The target was a cyclic nucleotide-binding domain-containing protein from Hyphomicrobiales, and the sequence used may represent just one domain of it. The binding site was a mostly helical surface on which small and nonpolar side chains lay among charged ones.

Target sequence: MKKIAYSKAATKALRKMQPKRAAAIVARVEAFANGESVDLKKLQGSEFFRIRVGQDRVIIDDQTMQVLVIKAGPRGDIYNE

The binder was a nanobody (VHH) of 123 residues, with this starting sequence: DVQLVESGGGLVQPGGSLRLSCAASGFTFSKYLMSWFRQAPGKEREFIGAIIAKVGITYYADSEKGRFTISRDNSKNTLYLQMNSLRPEDTAVYYCAAERPPSRPGEPDLEYWGQGTLVTVSS

Structure prediction before any mutation:
């Protein structure tokens, strides 16, 4: 079982997200670390991979098992009151 | 069987502090989004805050700025709520809850609630 580290940028992104979306990202990253099938693509021209979690994207270094960047998708629910 | 059991409630004077615990059993605590809610008499249940148990990242409702602290001990499957500078308006039944996002499309979210613990803030 591989251990996952989160960069400062990734941690900051998680703190800004809706809790359930952040928890879903953490769950999918843990699934990847445990060898489960995830929506994974290698980023061309790099050693990094992108894991897709709904509308959100996770950039991970598969060699070090470090989450480098989390890119949140659209935030329509913030403006749909 | 899944159980969430809150404890630590009671009577406290205004300005006082209280620490609530939520003991979890029957599931892998670290995989969950753990949350605290409260419900005052005659009011709707109010979100206090949450923690992603695996990574320890916390979220708080704006109304609880700086007075409440959520933490957890994954080895004991226990969630905590430290409440400081308590006010009569904090009088409520406090609930813990656990939710895990589904791992597959179409699977329902798992949601579990404790029975609650009463906090009364009064002179």
């Amino acid at each position: 079982m591989k251990k996952i580290a989160y960069s400062k940028a990734a941690t900051k992104a998680l703190r800004k997200m809706q809790p359930k979306r952040a928890a879903a990202i953490v769950a999918r990253v843990e699934a990847f670390a445990n060898g489960e099938s995830v929506d994974l693509k290698k980023l061309q021209g790099s050693e990094f991979f992108r894991i897709r979690v709904g509308q959100d994207r996770v950039i991970i270094d598969d060699q070090t098992m470090q989450v480098l960047v989390i890119k949140a998708g659209p935030r329509g629910d913030i403006y749909n009151e | 069987d899944v159980q969430l059991v809150e404890s630590g409630g009671g009577l406290v004077q205004p300005g006082g502090s209280l620490r609530l615990s939520c003991a979890a059993s029957g599931f892998t605590f670290s995989k969950y989004l753990m949350s605290w809610f409260r419900q005052a008499p005659g009011k709707e249940r109010e979100f206090i805050g949450a923690i992603i148990a695996k990574v320890g990242i916390t979220y708080y409702a704006d109304s609880e700025k700086g007075r409440f602290t959520i933490s957890r001990d994954n080895s004991k499957n226990t969630l905590y709520l430290q409440m400081n500078s308590l006010r009569p308006e904090d009088t409520a039944v406090y609930y813990c809850a656990a939710e895990r996002p589904p791992s597959r499309p179409g699977e329902p979210d798992l949601e579990y609630w404790g029975q609650g613990t009463l906090v009364t803030v009064s002179s």

All structures and binding effects described here were predicted by a model, and none was measured in an experiment. Residues are numbered sequentially along each chain, not by an antibody scheme.

In the starting design, the binder's CDR2 loop supplied much of the interface. Its Ile52, Val55, Ile57 and Tyr59 covered a surface that included target Leu14, Pro19, Ala22 and Val26, and its Lys54 formed a salt bridge with target Glu30. Target Lys20 was met by Leu33 from CDR1 and by Glu99 and Asp109 from CDR3. Each mutant was made from, and compared with, the baseline, meaning the best design up to that point.

## Mutant 1: position 33

Changing leucine 33 to tyrosine in CDR1 was predicted to weaken binding. Leu33 had rested against target Pro19 and Lys20, whereas the mutant could not be placed reliably on the target. A long, rigid aromatic side chain may have been a poor fit for the space beside the proline ring.

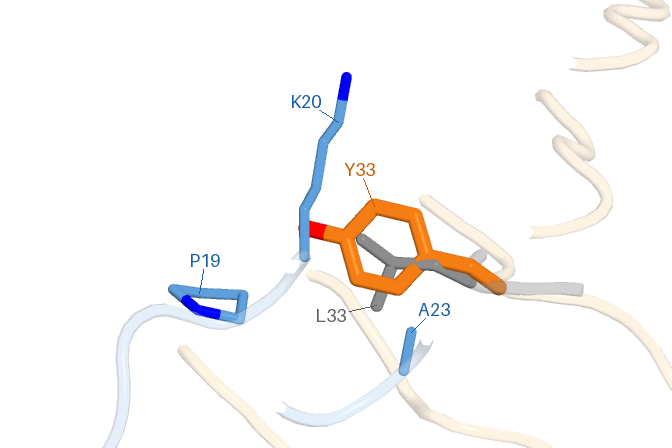
Leucine 33 to tyrosine, with the old side chain in gray, the new one in orange, and target Pro19, Lys20 and Ala23 in blue. Throughout, dashed lines are the polar contacts of just the one model drawn; the text counts only contacts that most of the models share.

## Mutant 2: position 105

Computed binding was essentially unchanged by proline 105 to glutamate in CDR3. Neither residue kept up a contact with the target, which probably explains why losing the ring and adding a charge mattered so little. The change was not kept.

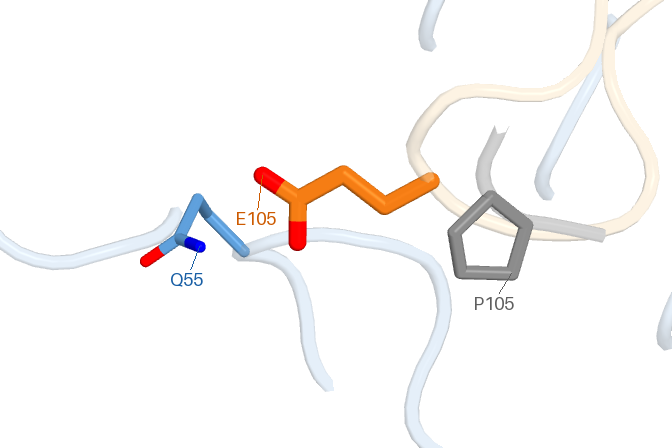
Proline 105 to glutamate with target Gln55, the old binder superimposed on the new pose.

## Mutant 3: position 59

The predicted effect of tyrosine 59 to glutamate in CDR2 was negative. Tyr59 had done two jobs, forming a hydrogen bond to the backbone of target Leu14 and lying against Leu14, Arg15 and Pro19. The mutant had no well-defined binding position. Glutamate might in principle pair with Arg15, but it lacks both the broad ring and the hydroxyl group, and their loss may have mattered more.

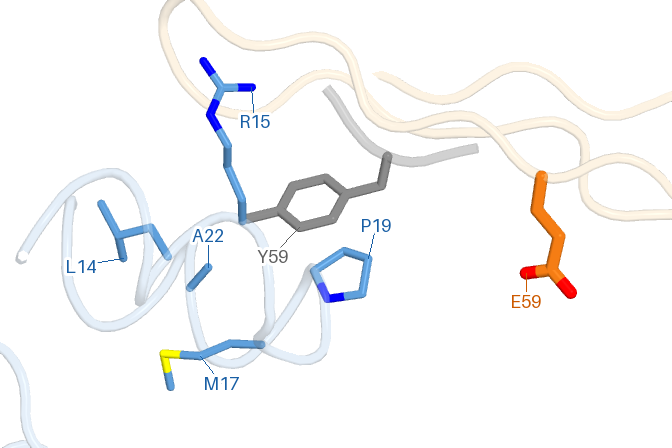
Tyrosine 59 to glutamate, overlaid on the baseline pose, with target Leu14, Arg15 and Pro19.

## Mutant 4: positions 52, 59 and 99

A mutant combining isoleucine 52 to tryptophan, tyrosine 59 to tryptophan and glutamate 99 to glutamine came out behind in the prediction. In the baseline, Ile52 of CDR2 touched target Ala22, Ala23 and Val26, and Glu99 of CDR3 formed a salt bridge with target Lys20. The mutant put two bulky rings into CDR2 and removed that negative charge. Its placement was uncertain, and the three effects could not be separated.

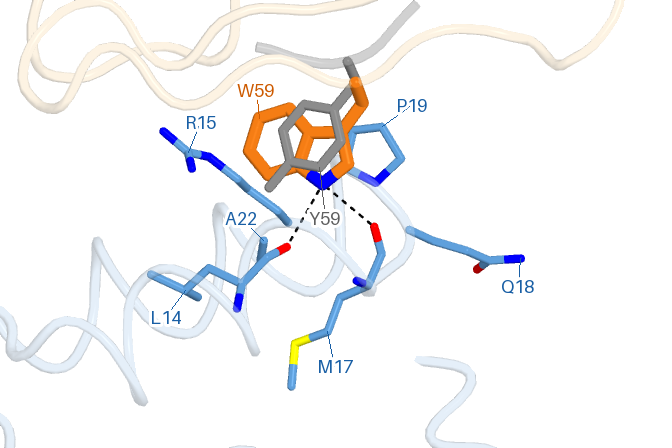
Tyrosine 59 to tryptophan beside target Leu14, Arg15, Gln18 and Pro19.

## Mutant 5: positions 33, 57 and 59

With leucine 33 to isoleucine, isoleucine 57 to leucine and tyrosine 59 to tryptophan, computed binding went down. Ile57 of CDR2 had sat against target Thr11, Leu14 and Arg15, sharing the last two with binder Tyr59. All three changes preserved the general character of the side chain, yet no dependable complex emerged. This suggested that exact shape mattered at one or more of these positions.

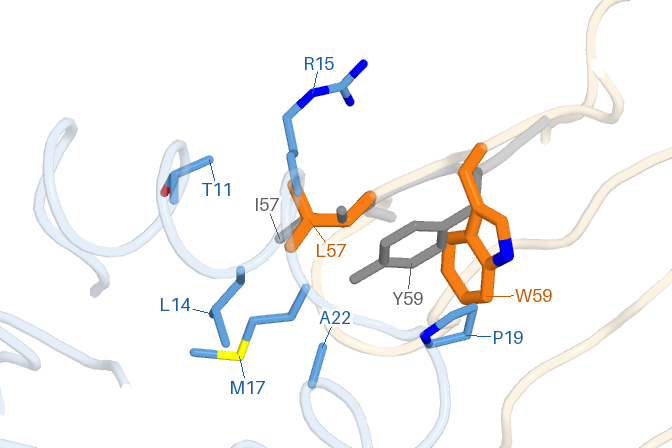
Tyrosine 59 to tryptophan and isoleucine 57 to leucine, with target Thr11, Leu14, Arg15 and Pro19.

## Mutant 6: position 57

Isoleucine 57 to threonine, made alone, was predicted to diminish binding. Threonine keeps the branch next to the backbone but is shorter and more polar, so it probably offered less nonpolar surface to target Leu14 and the carbon chain of Arg15. The model did not settle on a pose in which this could be checked.

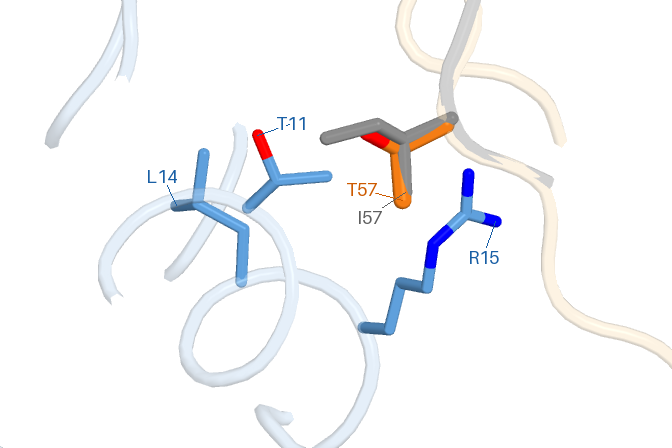
Isoleucine 57 to threonine, overlaid on the baseline pose, with target Thr11, Leu14 and Arg15.

## Mutant 7: position 59

Changing tyrosine 59 to arginine sent computed binding down. The tyrosine's contacts with target Leu14, Arg15 and Pro19 gave way to an uncertain arrangement. Arginine can donate hydrogen bonds, but it is flexible, and its positive charge may have been unwelcome near Arg15.

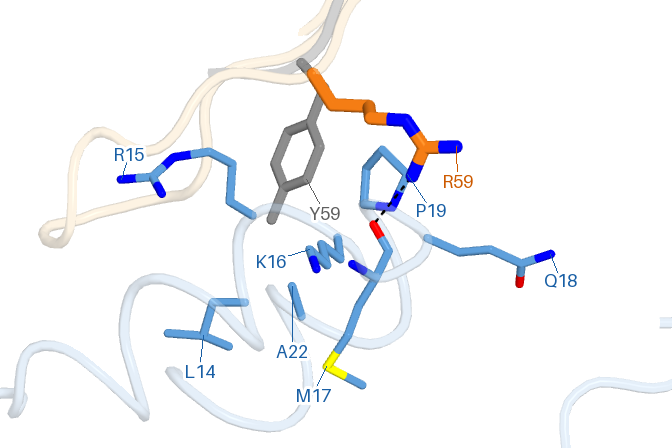
Tyrosine 59 to arginine near target Leu14, Arg15, Lys16 and Pro19.

## Mutant 8: positions 33, 55 and 101

Together, leucine 33 to phenylalanine, valine 55 to isoleucine and proline 101 to tyrosine had a negative predicted effect. Val55 of CDR2 had contacted target Tyr6 and Val26, while Pro101 of CDR3 lay over target Ala23 and Ala24. Each change enlarged a side chain already touching the target, so crowding was plausible. Without a trustworthy pose or separate mutants, no single change could be blamed.

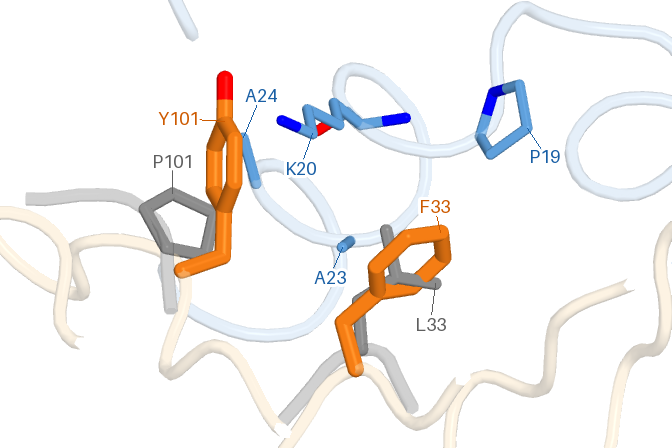
Proline 101 to tyrosine and leucine 33 to phenylalanine, with target Pro19, Lys20, Ala23 and Ala24.

## Mutant 9: position 59

The mutant carrying tyrosine 59 to histidine came out behind in the prediction. Its contacts could not be assigned with confidence. Histidine retains an aromatic ring and can form hydrogen bonds, but it is shorter than tyrosine and may have been unable to reach the backbone of target Leu14 while also covering Arg15 and Pro19.

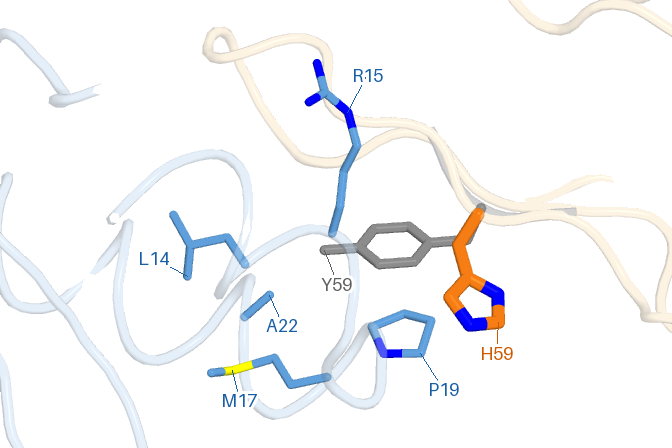
Tyrosine 59 to histidine with target Leu14, Arg15, Met17 and Pro19.

## Mutant 10: positions 33, 52 and 99

Leucine 33 to proline, isoleucine 52 to arginine and glutamate 99 to aspartate were jointly predicted to weaken binding. No clear binding geometry remained, and each change offered a possible cause. Proline restricts the backbone, arginine brought a charge to the nonpolar patch of target Ala22, Ala23 and Val26, and aspartate had less reach toward target Lys20. The starting design remained the baseline.

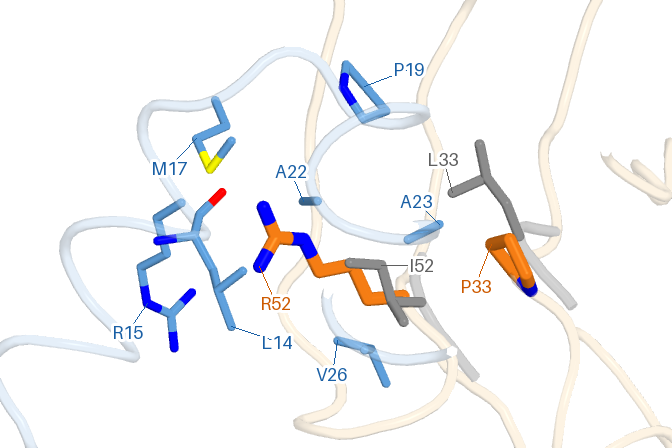
Isoleucine 52 to arginine and leucine 33 to proline, overlaid on the baseline pose, with target Pro19, Ala22, Ala23 and Val26.

## Mutant 11: position 104

Changing arginine 104 to serine in CDR3 was predicted to strengthen binding. Arg104 had made no lasting contact with the target, and Ser104 only grazed target Arg28 and Glu36. Such light contacts did not explain the gain, although removing a large positive side chain near Arg28 may have eased repulsion. This mutant became the baseline.

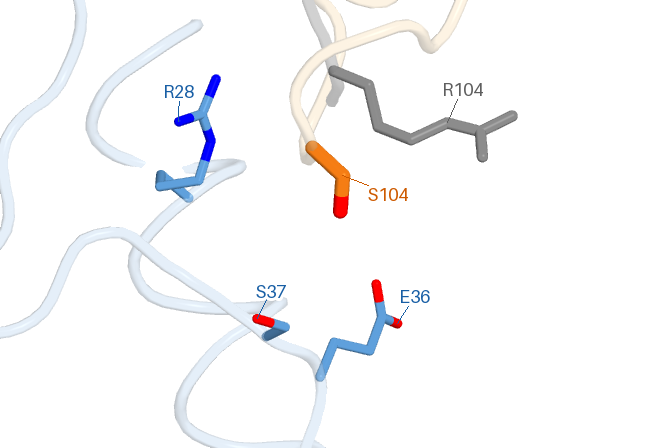
Arginine 104 to serine with target Arg28, Glu36 and Ser37, the old binder superimposed on the new pose.

## Mutant 12: position 99

With glutamate 99 to tyrosine in CDR3, computed binding went up. The salt bridge from Glu99 to target Lys20 was replaced by Tyr99 lying against that lysine, and binder Glu111 formed a new salt bridge to it. Lysine has a long hydrocarbon stem as well as a charged tip, so the gain may have come from giving the stem an aromatic partner while another residue met the charge. Tyr99 was carried forward with Ser104.

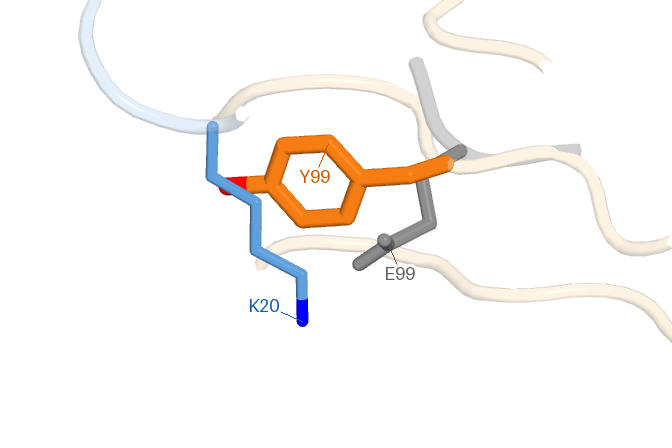
Glutamate 99 to tyrosine beside target Lys20.

## Mutant 13: position 55

The predicted effect of valine 55 to threonine in CDR2 was strongly negative. Val55 had touched both target Tyr6 and Val26, but Thr55 retained only Tyr6. The binder also shifted, so that its Ile52 lost contact with target Ala23 and its Lys54 lost the salt bridge to target Glu30. Because valine and threonine are close in size and shape, the likely cause was a hydroxyl group placed against a nonpolar surface.

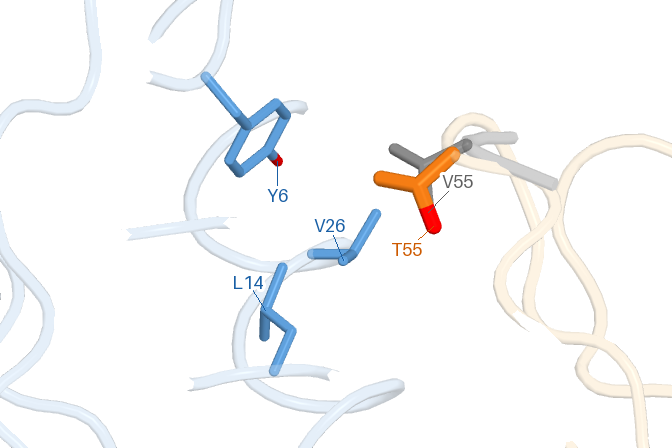
Valine 55 to threonine with target Tyr6, Leu14 and Val26.

## Mutant 14: positions 30, 54 and 109

A mutant combining serine 30 to isoleucine, lysine 54 to arginine and aspartate 109 to serine came out ahead in the prediction. In CDR2, Arg54 reproduced the lysine's contacts with target Val26 and Glu30, including the salt bridge. Positions 30 in CDR1 and 109 in CDR3 had no persistent contact before or after, since the early pairing of Asp109 with target Lys20 had already lapsed. Arginine can engage a carboxylate through two hydrogen bonds, but the contacts did not reveal which change helped. All three entered the baseline.

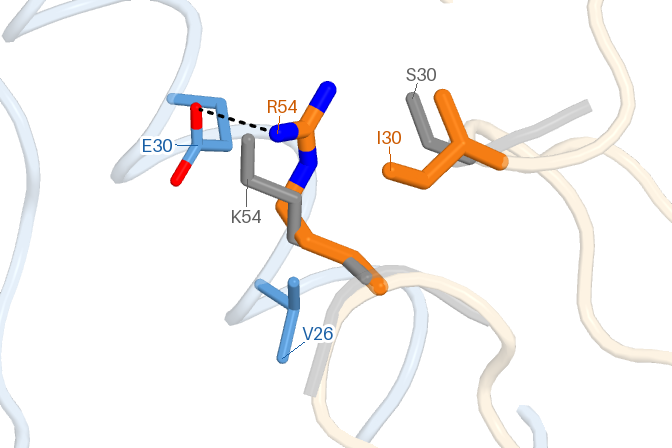
Lysine 54 to arginine and serine 30 to isoleucine, with target Val26 and Glu30.

## Mutant 15: position 99

Tyrosine 99 to aspartate was predicted to diminish binding. Asp99 formed a salt bridge with target Lys20 in place of the tyrosine's packing. Tyrosine had now outperformed both acidic residues here, which suggested that covering the lysine was worth more at this position than pairing with its charge.

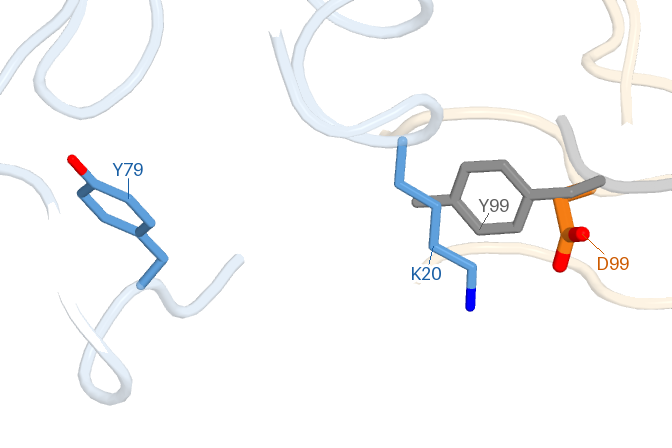
Tyrosine 99 to aspartate with target Lys20 and Tyr79.

## Mutant 16: position 52

After the change of isoleucine 52 to valine in CDR2, computed binding went down sharply. Ile52 had spanned target Ala22, Ala23 and Val26, whereas Val52 reached only Val26, and binder Arg54 lost its own contact with that valine. Alanines project very little from a helix, so the binder probably needed isoleucine's one extra carbon to reach them.

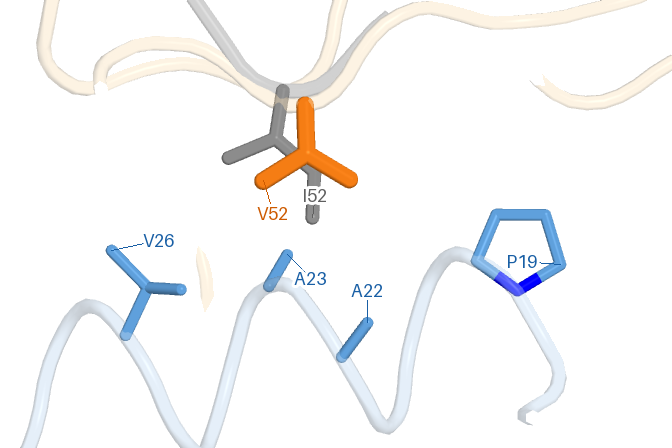
Isoleucine 52 to valine facing target Ala22, Ala23 and Val26.

## Mutant 17: positions 59, 101 and 111

The combination of tyrosine 59 to alanine, proline 101 to methionine and glutamate 111 to glutamine came out far behind in the prediction. The mutant could not be positioned with any certainty. Alanine removed the ring and hydrogen bond at target Leu14, and methionine replaced a rigid CDR3 residue that by then covered target Ala23, Ala24 and Ala27. Glu111 no longer had a stable target contact in the baseline, making the other two changes likelier causes, although neither was tested alone.

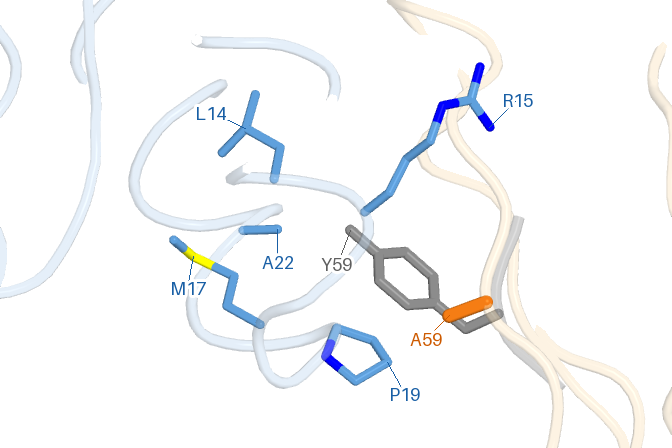
Tyrosine 59 to alanine with target Leu14, Arg15 and Pro19.

## Mutant 18: position 33

Leucine 33 to threonine in CDR1 was predicted to weaken binding greatly. The leucine had still been in contact with target Pro19 and Lys20, and without it the model found no convincing complex. Both a larger aromatic residue and a smaller polar one had now lost ground here, consistent with a preference for a medium-sized nonpolar side chain.

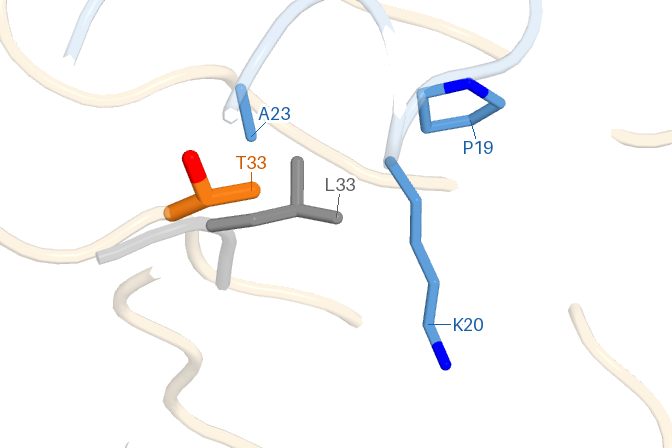
Leucine 33 to threonine beside target Pro19, Lys20 and Ala23.

## Mutant 19: position 111

The predicted effect of glutamate 111 to tyrosine in CDR3 was roughly neutral. Tyr111 leaned against target Lys20, where the glutamate had held no regular contact. The addition may have been redundant, because binder Leu33 and Tyr99 already touched that lysine. The baseline kept Glu111.

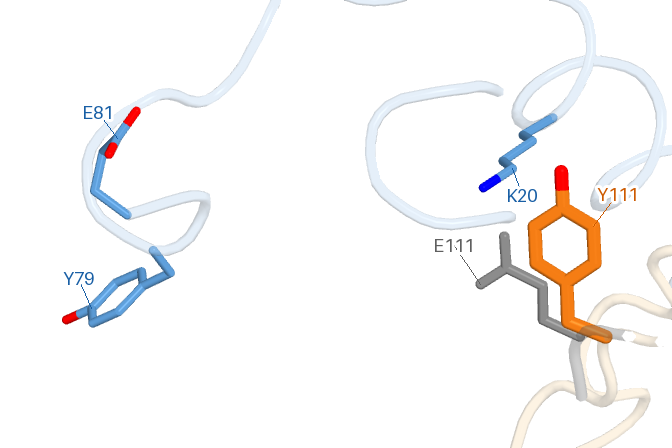
Glutamate 111 to tyrosine with target Lys20, Tyr79 and Glu81.

## The resulting design

The best design was mutant 14, which carried serine 30 to isoleucine, lysine 54 to arginine, glutamate 99 to tyrosine, arginine 104 to serine and aspartate 109 to serine. It came out far ahead of the starting design in the prediction, and its interface was modelled with moderate confidence.

Final sequence: DVQLVESGGGLVQPGGSLRLSCAASGFTFIKYLMSWFRQAPGKEREFIGAIIARVGITYYADSEKGRFTISRDNSKNTLYLQMNSLRPEDTAVYYCAAYRPPSSPGEPSLEYWGQGTLVTVSS

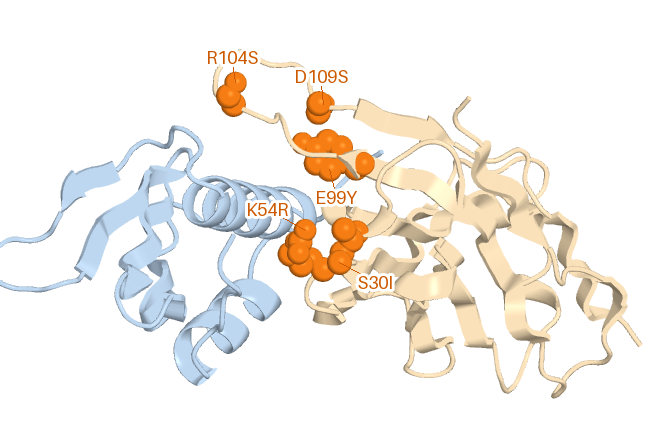
The whole final complex, with the target in pale blue, the binder in pale orange and the side chains that differ from the start as orange spheres.

## What the predictions favored

The predictions favored a closely fitted, largely nonpolar core. It comprised leucine at binder position 33 against target Pro19 and Lys20, isoleucine at 52 across Ala22, Ala23 and Val26, valine at 55 against Val26, and isoleucine at 57 against Leu14 and Arg15. Position 59 did best as tyrosine, which combined a broad ring with a hydrogen bond to the backbone of target Leu14.

Around that core, the favored design had a positive residue at 54 paired with target Glu30, and tyrosine rather than an acid at 99 against target Lys20. In CDR3, the compact Pro101 covered target Ala23, Ala24 and Ala27, the backbone of Ser103 formed a hydrogen bond with target Arg28, and serine was preferred to arginine at 104.

The changes to avoid, by these predictions, were polar threonine at 33, 55 or 57, a shorter side chain at 52, tyrosine at 33, and charged or smaller replacements for Tyr59. Added bulk elsewhere in the core also looked unfavorable, although it was tested only in combinations.